Q: The target is an acyl carrier protein from Sporomusaceae, with this sequence: MDVNEIEKVIRGILAERVPGLKAEDIAPQAELSSLGLDSLAFSWVLADMEEAFDIVMQGSDILHLKTLAAAVEYVAKRLQKA

The starting antibody Fv has a heavy chain (HC) and a light chain (LC): VH: EVKLHQSGAELVNPGASVKISCKAPGYNFKSYYREWVKQRPGHGLEWIGEIFPYFGSANYNEKFKDKATFTADTSSNTAYMQLSSLTSDDSAVYYCAKGGYNYWGQGTTVTVSS VL: DIELTQSPSSMYASLGERVTITCKASQDINKELNWFQQKPGKSPKTLIYHADRLRDGVPSRFSGSGSGQDYSLIISSLEFEDMGIYYCLQDDALPDTFGGGTKLELK

Co-folded model of the target and the binder:
């Protein structure tokens, strides 16, 4: 999966879980916790990412999801391994 | 199998700088991490850091934050590591890797003269 | 930083022998453990990722296992070309860290 597609999917997931947040408005380096994501919403984001990318994620992986850029980079690394 | 091509060996004076290149052939340069690793003779491997060209973001090992600087040039599909203020402790083989270590360059030997 | 302790630091083994190399992490690394082989004068080559996933093109005599803090690389039947130095690496938490290496020599 190309990185452009990974970013688009993650933006959509985040926008769905935060009322009023538009996917195109998420700055790559902005703290996701400051955008209205609480701990429950982060749990749903992890589950949505597992389904979308067919990867196994654990609760501790939330530490890799501080920003959109970090989330995209983490998924890209997971998918680029053989 | 894709191989990374690194620039050639360097013999340099103390206090100088060196810039090592790492070229990846093929498609989608921006989409892959470039990791940088140091290996001294008779020592193990040390992670220097990584760059993700899509966002231009870098993570540095604290040990190397004042030593190494990463850049990437998408027009030439080349990642770079600059090492500054060289001392004898910087004499090593330096590797680049791609995509979470799936591919490795051939290594670049840097020798800092005394 | 997460410390990785490899055992043994060196060993001799005979052709056809089963070889096991271990890597112990100072904390749970969630199977984010990789194994590399390095032959003299060559760059490292990735064998195993995510603790137990064999990279494409790596001989099936290589396998990995483990979880939590304890991981192993296994060569089911040693071949001549398997001699070299083996390293583990964790990429669960920054900075990435390597084990000290295991030198494997023919007896």
């Amino acid at each position: 999966m190309d990185v452009n597609e990974i970013e688009k999917v993650i933006r959509g997931i985040l926008a769905e879980r935060v009322p009023g947040l538009k996917a195109e408005d998420i700055a790559p380096q902005a703290e996701l916790s400051s955008l209205g994501l609480d701990s429950l919403a982060f749990s749903w984001v992890l589950a949505d990412m597992e389904e979308a990318f067919d990867i196994v994620m654990q609760g501790s992986d939330i530490l890799h999801l501080k920003t959109l850029a970090a989330a995209v980079e983490y998924v890209a690394k997971r998918l680029q391994k053989a | 199998e894709v191989k990374l091509h690194q620039s050639g060996a360097e013999l340099v004076n103390p206090g100088a700088s060196v810039k090592i290149s790492c070229k990846a052939p093929g498609y989608n340069f921006k989409s892959y991490y470039r990791e940088w690793v140091k290996q001294r003779p008779g020592h193990g491997l040390e992670w220097i850091g990584e760059i993700f060209p899509y966002f231009g973001s870098a993570n540095y090992n604290e040990k190397f934050k004042d030593k190494a600087t990463f850049t990437a040039d998408t027009s030439s599909n080349t990642a770079y590591m600059q090492l500054s203020s060289l001392t004898s402790d910087d004499s090593a083989v330096y590797y680049c890797a791609k995509g979470g270590y799936n591919y490795w360059g051939q290594g670049t030997t840097v020798t800092v003269s005394s | 930083d997460i410390e990785l302790t490899q055992s043994p630091s060196s060993m001799y083994a005979s052709l056809g022998e089963r070889v096991t190399i271990t890597c112990k992490a100072s904390q749970d690394i969630n199977k984010e453990l990789n194994w590399f082989q390095q032959k003299p004068g060559k760059s490292p080559k990735t064998l195993i990722y995510h603790a137990d996933r064999l990279r494409d093109g790596v001989p099936s005599r290589f396998s990995g296992s483990g979880s939590g803090q304890d991981y192993s690389l296994i060569i089911s039947s040693l071949e001549f070309e398997d001699m070299g130095i083996y390293y583990c690496l964790q990429d669960d938490a920054l900075p990435d860290t390597f084990g000290g290496g295991t030198k494997l020599e023919l007896k």

Where do they meet?

A: Mainly on the target's helical stretches from Val3 to Glu7 and Ala69 to Lys81, with nearby loops. HC Phe52, Tyr54 and Phe55 cover a patch including target Val3, Ala69, Val72 and Ala76. HC Tyr33 lies against target Glu73 and Lys77, while HC Glu50 and LC Asp91 form salt bridges with target Lys77 and Lys81, respectively.

All structures and binding outcomes here are computer predictions, with nothing measured. Numbering runs sequentially along each chain, and residues without an HC or LC label are the target's.

Q: What happens with HC Y32P, Y33K and F55Y?

A: Predicted affinity decreases sharply, so the start remains the incumbent, the best design so far. No reliable pose emerges to show new contacts. HC Tyr32 originally touches Gln80, and HC Phe55 the nonpolar patch. Proline may distort CDR-H1, and lysine replaces a hydrogen bond donor to Glu73 with a positive charge near Lys77.

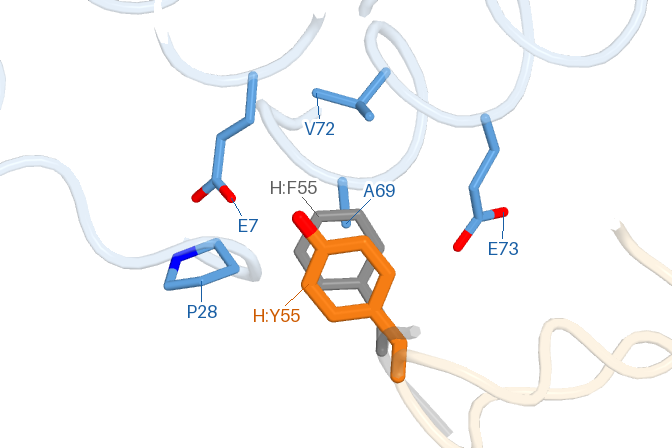
HC F55Y is overlaid on the earlier pose near Glu7, Pro28, Ala69, Val72 and Glu73, with the old side chain gray, the new orange and the target blue. These views use one predicted model apiece and draw its polar contacts as dashes; the text counts only contacts that most of the models share.

Q: And HC S31G, Y32P, F52L and F55W?

A: This variant ranks lower, and its placement is uncertain. Glycine removes the hydroxyl that HC Ser31 offers Asp2, and proline again replaces the ring beside Gln80. Shrinking one CDR-H2 phenylalanine while enlarging the other may spoil their fit around Val3 and Val72.

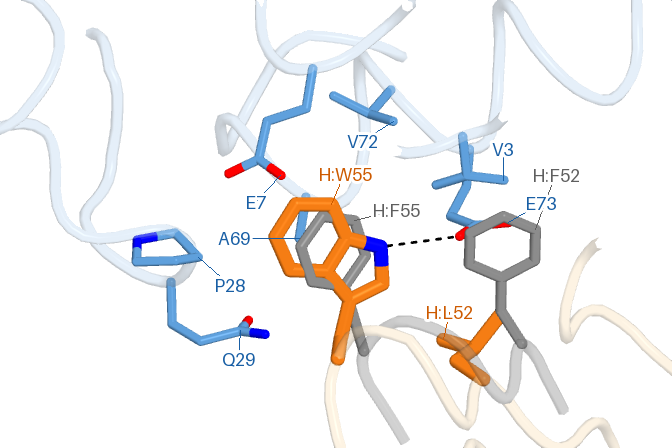
HC F55W and F52L appear with target Val3, Glu7, Pro28, Ala69, Val72 and Glu73.

Q: How about HC K30I and Y33W with LC N30D and A93P?

A: Predicted affinity increases greatly, and all four mutations carry forward. HC Ile30 packs against Val3, a natural nonpolar partner, where lysine had no stable contact. HC Trp33 keeps tyrosine's packing with Glu73 and Lys77, hydrogen bonds to the Glu73 backbone, and adds packing and a backbone hydrogen bond at Gln80.

LC Asp30 loses asparagine's hydrogen bond to Gln58, and LC position 93 stays out of contact. The added HC packing is a plausible cause, though no mutation is tested alone.

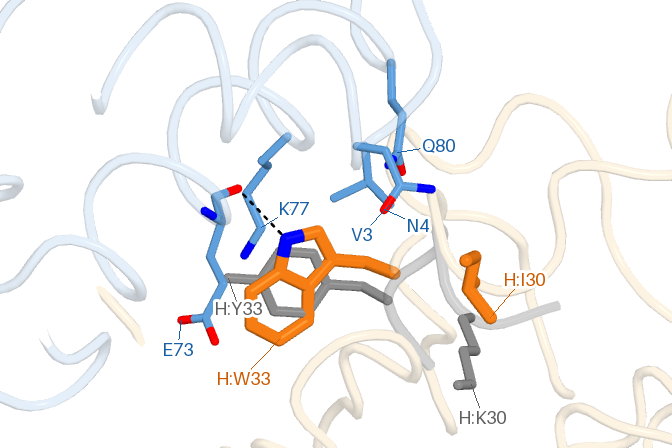
HC Y33W and K30I are shown with target Val3, Asn4, Glu73, Lys77 and Gln80.

Q: What of HC N102D with LC D52T and R53K?

A: Predicted affinity is essentially unchanged, so the incumbent stays. None of the old residues holds the target steadily, and among the new ones only LC Lys53 grazes Ala82. LC Asp91 gains contacts with Lys81, while two hydrogen bonds elsewhere disappear.

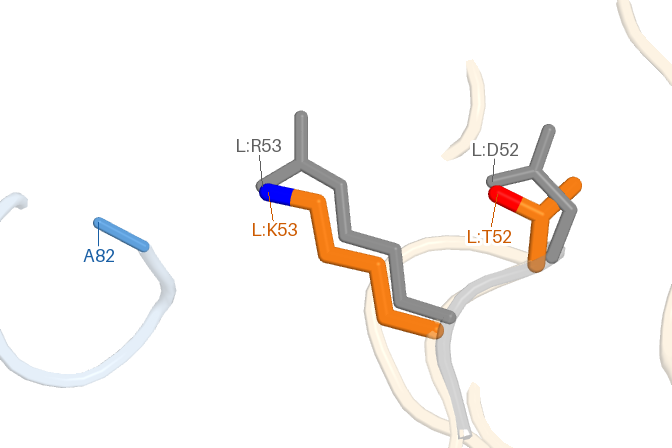
LC R53K and D52T are drawn near target Ala82, with the old binder overlaid on the new pose.

Q: Next, HC Y54R and F55M with LC D91T?

A: The result is a much poorer predicted binder. HC Arg54 still reaches Val3 and Asn4, and trades tyrosine's packing and hydrogen bond with Glu7 for a salt bridge. However, HC Met55 loses phenylalanine's contact with Pro28, and neutral LC Thr91 replaces the Lys81 salt bridge with a backbone hydrogen bond. The new charge pair apparently cannot offset these losses.

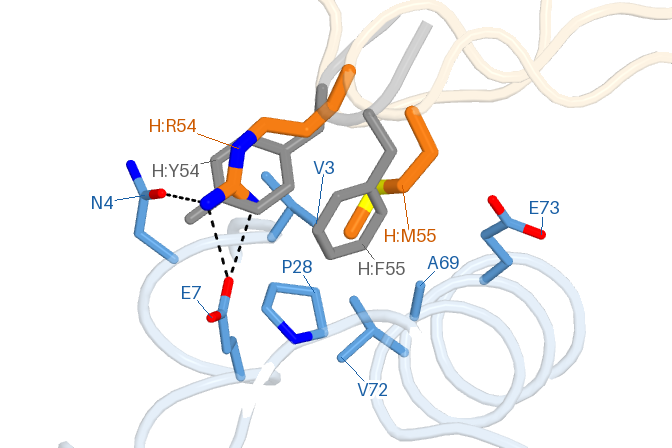
HC F55M and Y54R appear beside target Val3, Asn4, Glu7, Pro28, Ala69 and Val72.

Q: What do HC S31Y and G99D with LC E32R do?

A: They are expected to reduce affinity severely, and leave the pose unresolved. HC Ser31 hydrogen bonds to Asp2 and the Val3 backbone, where tyrosine may be too bulky. HC Gly99 only brushes Gln80. LC Glu32 pairs with Lys81 in the incumbent, so arginine could turn attraction into repulsion.

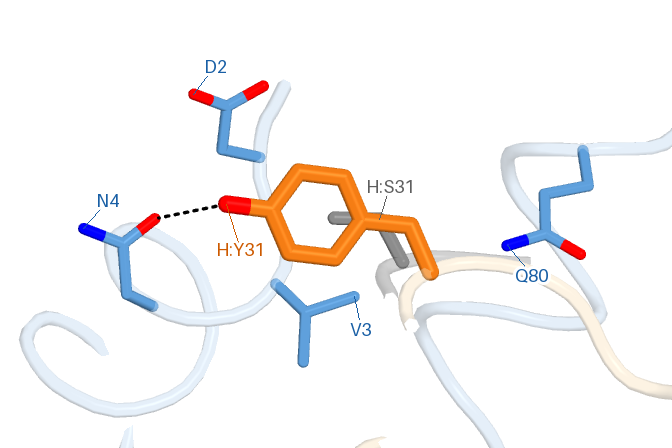
HC S31Y is shown with target Asp2, Val3, Asn4 and Gln80.

Q: And HC I30N, Y54I and F55Y with LC R55W?

A: This design is predicted to bind more weakly. HC Asn30 loses Val3. HC Ile54 keeps Val3 but, lacking a hydroxyl, forfeits the hydrogen bonds to Asn4 and Glu7. HC Tyr55 gains Val3 and loses Pro28, while LC Trp55 drops arginine's hydrogen bonds to the backbone of Lys81 and Ala82. Losses at both ends of the site probably add up.

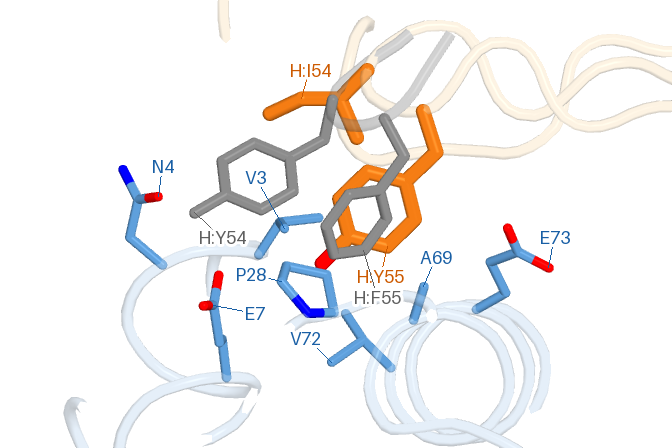
HC F55Y and Y54I are drawn with target Val3, Asn4, Glu7, Pro28, Val72 and Glu73.

Q: How do HC N28H, S31Y, F52W and Y54A fare?

A: They rank far lower, with no dependable pose. HC Asn28 has little contact to lose. The larger residues at HC 31 and 52 may crowd Val3, which both originals touch, and alanine is too short to reproduce the bonds from HC Tyr54 to Asn4 and Glu7.

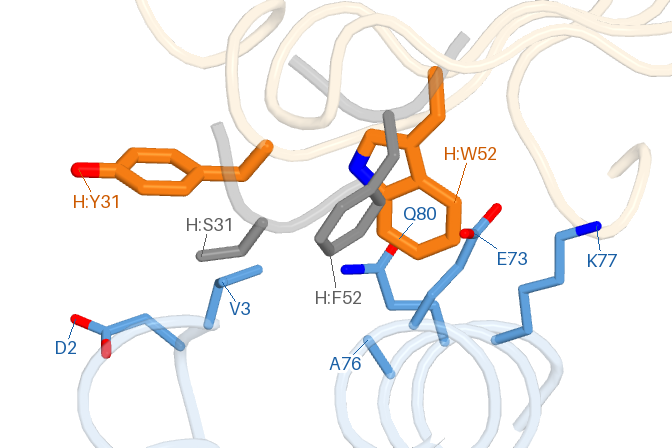
HC F52W and S31Y appear with target Asp2, Val3, Glu73, Ala76 and Gln80.

Q: What about HC N28Q, S31T and F52I with LC Y49I?

A: Predicted affinity decreases steeply, and the model cannot place the antibody with confidence. Isoleucines replace flat rings at HC 52, against Val3, Glu73 and Ala76, and at LC framework position 49, against Lys81 and Ala82. Branched side chains may fit these surfaces poorly, and the mild changes near Asp2 cannot be judged separately.

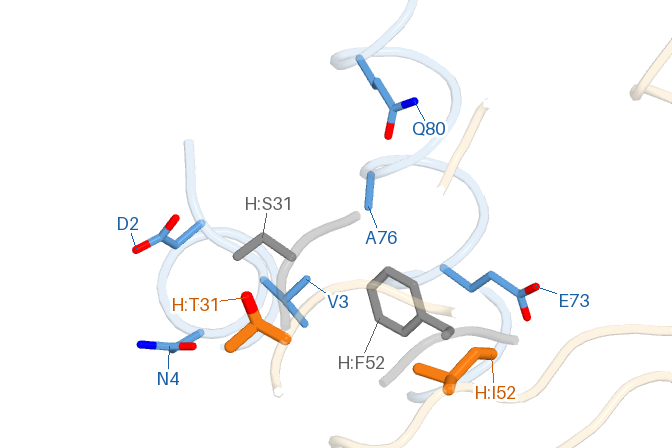
HC S31T and F52I are shown beside target Asp2, Val3, Glu73 and Ala76.

Q: And HC R34M with LC D52T and R53K?

A: This is a much better predicted binder and becomes the incumbent. None of these positions contacts the target steadily, before or after. Elsewhere, HC Asn28 gains a hydrogen bond to Asp2 and LC Asp91 a backbone one to Lys81, while LC Arg55 loses its bond to Lys81.

The same LC pair makes no net difference alongside HC N102D, which points toward HC R34M without isolating it. Methionine may support CDR-H1 beside HC Trp33, but contacts alone do not explain the gain.

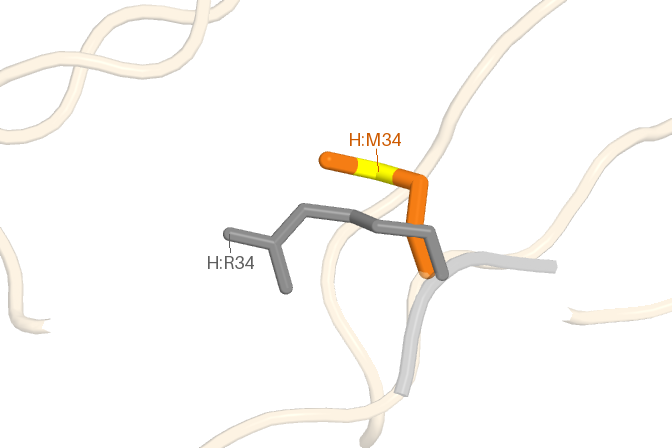
HC R34M is shown with no target residue close enough to draw.

Q: What follows from HC S31M, F55G and G100F?

A: The variant is predicted to bind far more weakly, and its pose is doubtful. Glycine removes the ring covering Pro28, Ala69, Val72 and Glu73. Methionine and phenylalanine add bulk where small residues sit beside Val3 and Gln80, possibly obstructing the approach.

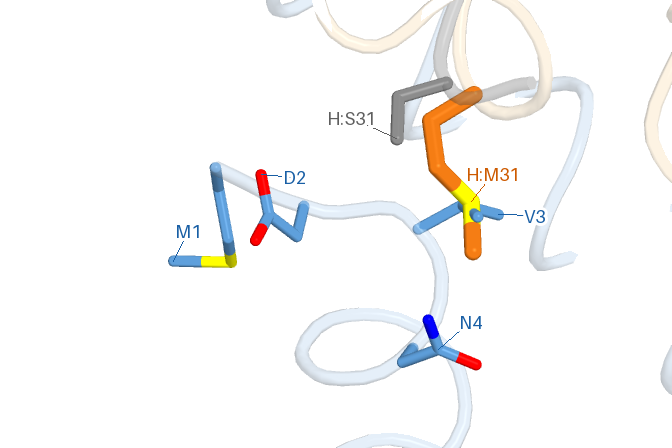
HC S31M is overlaid on the earlier pose near target Met1, Asp2, Val3 and Asn4.

Q: How about HC S31D, F52Y and G100P with LC D91K?

A: These rank much lower. HC Tyr52 keeps phenylalanine's contacts, and HC Pro100, like glycine, merely skims Gln80. HC Asp31 retains the Val3 backbone bond but sits against the likewise negative Asp2. LC Lys91 loses both aspartate links to Lys81. Mismatched charges are a likely cause, and HC Asn28 and Trp33 also lose hydrogen bonds.

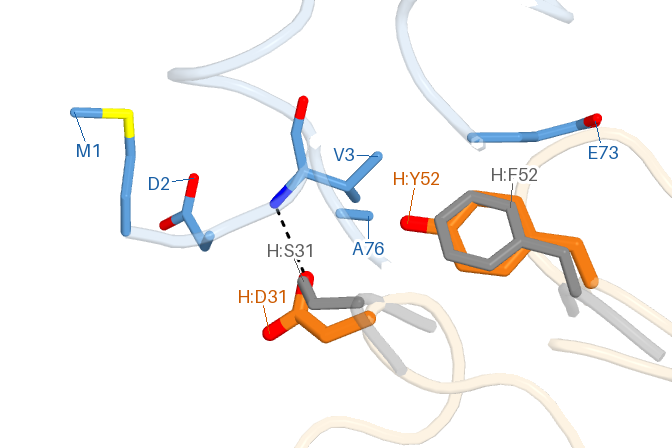
HC S31D and F52Y appear with target Asp2, Val3, Glu73 and Ala76.

Q: And HC G100L with LC Y49F, D91W and L94G?

A: Predicted affinity decreases despite new contacts. HC Leu100 reaches Lys77 and Gln80, LC Phe49 adds Lys81 to its Ala82 contact, and LC Trp91 lies against Lys77 and Arg78. LC Gly94 gives up a faint touch on Lys77.

However, both salt bridges to Lys81 vanish, and HC Trp33 loses Gln80. The extra packing, even with a new bridge from HC Glu35 to Lys77, seems insufficient compensation.

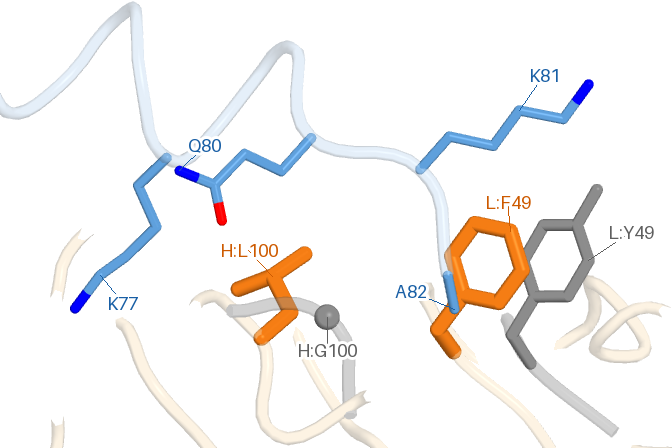
LC Y49F and HC G100L are drawn with target Lys77, Gln80, Lys81 and Ala82.

Q: What about HC I30Q, W33Q and Y54N with LC R55E?

A: A large reduction in affinity is expected, and no trustworthy pose is found. Polar amides replace three side chains that pack against Val3, Glu7, Glu73, Lys77 and Gln80. Amides can hydrogen bond, but probably cannot replace that nonpolar surface. LC Arg55 has only a marginal Ala82 contact to lose.

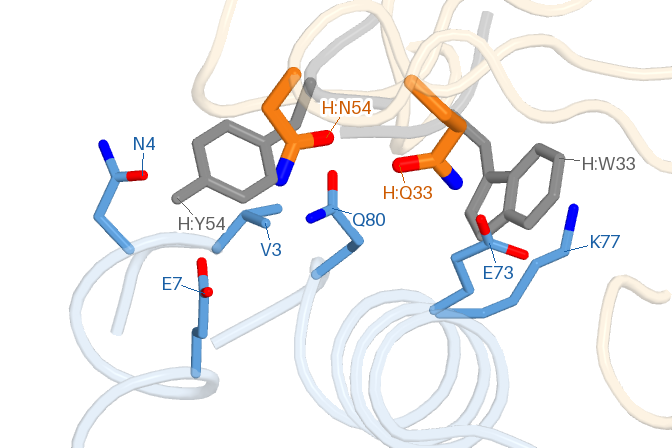
HC W33Q and Y54N are shown with target Val3, Asn4, Glu7, Glu73, Lys77 and Gln80.

Q: How do HC N28G, F52Y and F55L compare?

A: They give a far poorer predicted binder whose contacts are uncertain. Glycine lacks the amide that bonds to Asp2, and leucine may cover Pro28, Ala69 and Val72 less fully than phenylalanine. Tyrosine at HC 52 preserves local contacts in an earlier round, so its role is unclear.

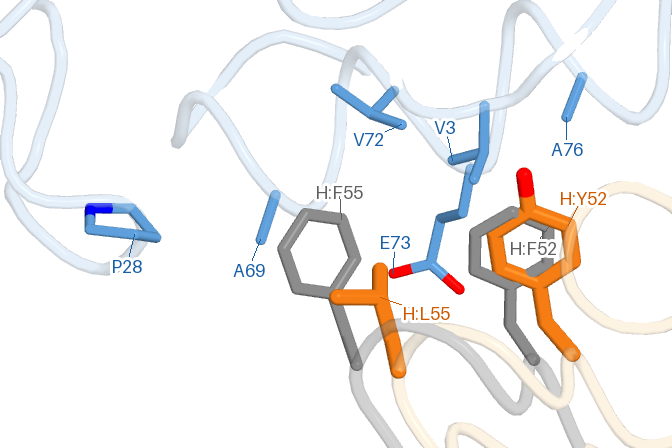
HC F52Y and F55L appear with target Val3, Pro28, Ala69, Val72, Glu73 and Ala76.

Q: And HC N28Y, F55H and S57I?

A: This combination ranks far lower. HC Tyr28 loses the Asp2 hydrogen bond, and HC Ile57 swaps serine's hydrogen bond to Glu73 for packing. HC His55 bonds to Glu73 but no longer reaches Pro28, suggesting that a smaller, polar ring suits this patch less well.

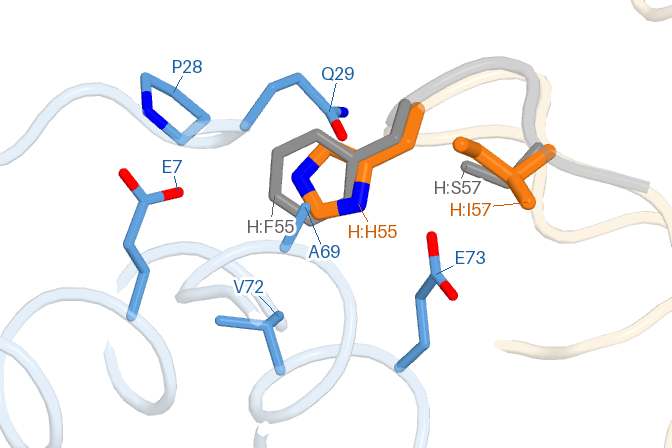
HC F55H and S57I are drawn with target Pro28, Ala69, Val72 and Glu73.

Q: What happens with HC I30F, S31V, E35L and F55H?

A: Predicted affinity decreases heavily. HC Phe30 loses Val3, so greasiness alone seems insufficient there. HC Val31 still touches Val3 but exchanges the hydrogen bond there for a backbone one to Gln80. HC Leu35 loses a slight Gln80 contact, and HC His55 again bonds to Glu73 while missing Pro28. Several neighboring HC contacts also disappear, apparently outweighing gains by the LC.

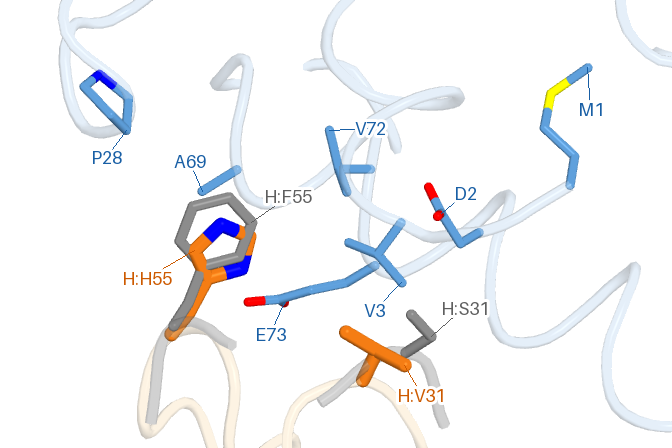
HC F55H and S31V appear with target Asp2, Val3, Pro28, Val72 and Glu73.

Q: And HC E50K, Y54H and S57L?

A: Binding is predicted to be much weaker, with no convincing pose. Lysine replaces the salt bridge partner of Lys77 and may repel it. Histidine may fall short of Asn4 and Glu7, and leucine has no hydroxyl for Glu73.

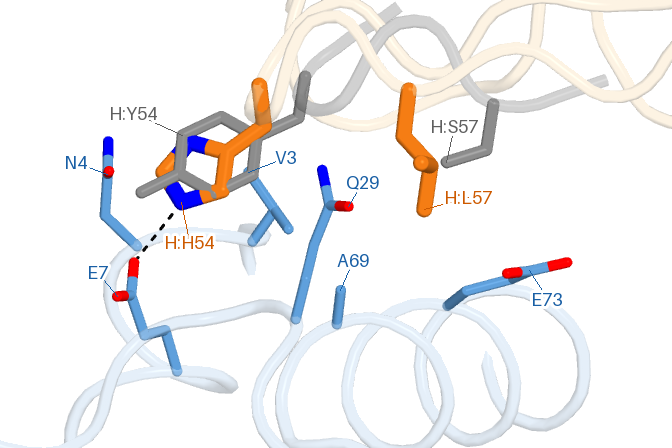
HC Y54H and S57L are shown with target Val3, Asn4, Glu7 and Glu73.

Q: Which design is best overall?

A: The incumbent from round ten ranks far above the start and has a confidently modelled interface. It carries HC K30I, Y33W and R34M with LC N30D, D52T, R53K and A93P: VH: EVKLHQSGAELVNPGASVKISCKAPGYNFISYWMEWVKQRPGHGLEWIGEIFPYFGSANYNEKFKDKATFTADTSSNTAYMQLSSLTSDDSAVYYCAKGGYNYWGQGTTVTVSS VL: DIELTQSPSSMYASLGERVTITCKASQDIDKELNWFQQKPGKSPKTLIYHATKLRDGVPSRFSGSGSGQDYSLIISSLEFEDMGIYYCLQDDPLPDTFGGGTKLELK

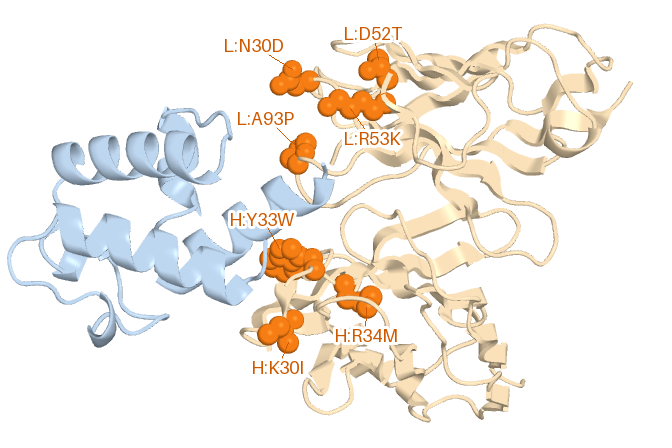
The final complex shows the target in pale blue, the binder in pale orange and the mutated side chains as orange spheres.

Q: What does this target want from a binder?

A: The predictions favor nonpolar packing bordered by matched polar groups. That means isoleucine at HC 30 against Val3, tryptophan at HC 33 across Glu73, Lys77 and Gln80, and phenylalanines at HC 52 and 55 over Val3, Pro28, Ala69, Val72 and Ala76. HC Tyr32 and LC Tyr49 cover Gln80 and Ala82, with HC Met34 possibly helping indirectly.

Around these, the predictions favor HC Tyr54 for hydrogen bonds to Asn4 and Glu7, HC Asn28 for Asp2, and small serines at HC 31 and 57 for the Val3 backbone and Glu73. Acidic side chains belong at HC 50, facing Lys77, and LC 32 and 91, facing Lys81.

They argue against removing or reversing those charges, replacing the CDR-H2 rings, changing HC Ser31 and putting proline at HC 32. Since mutations always come in groups, each single-position preference remains an inference.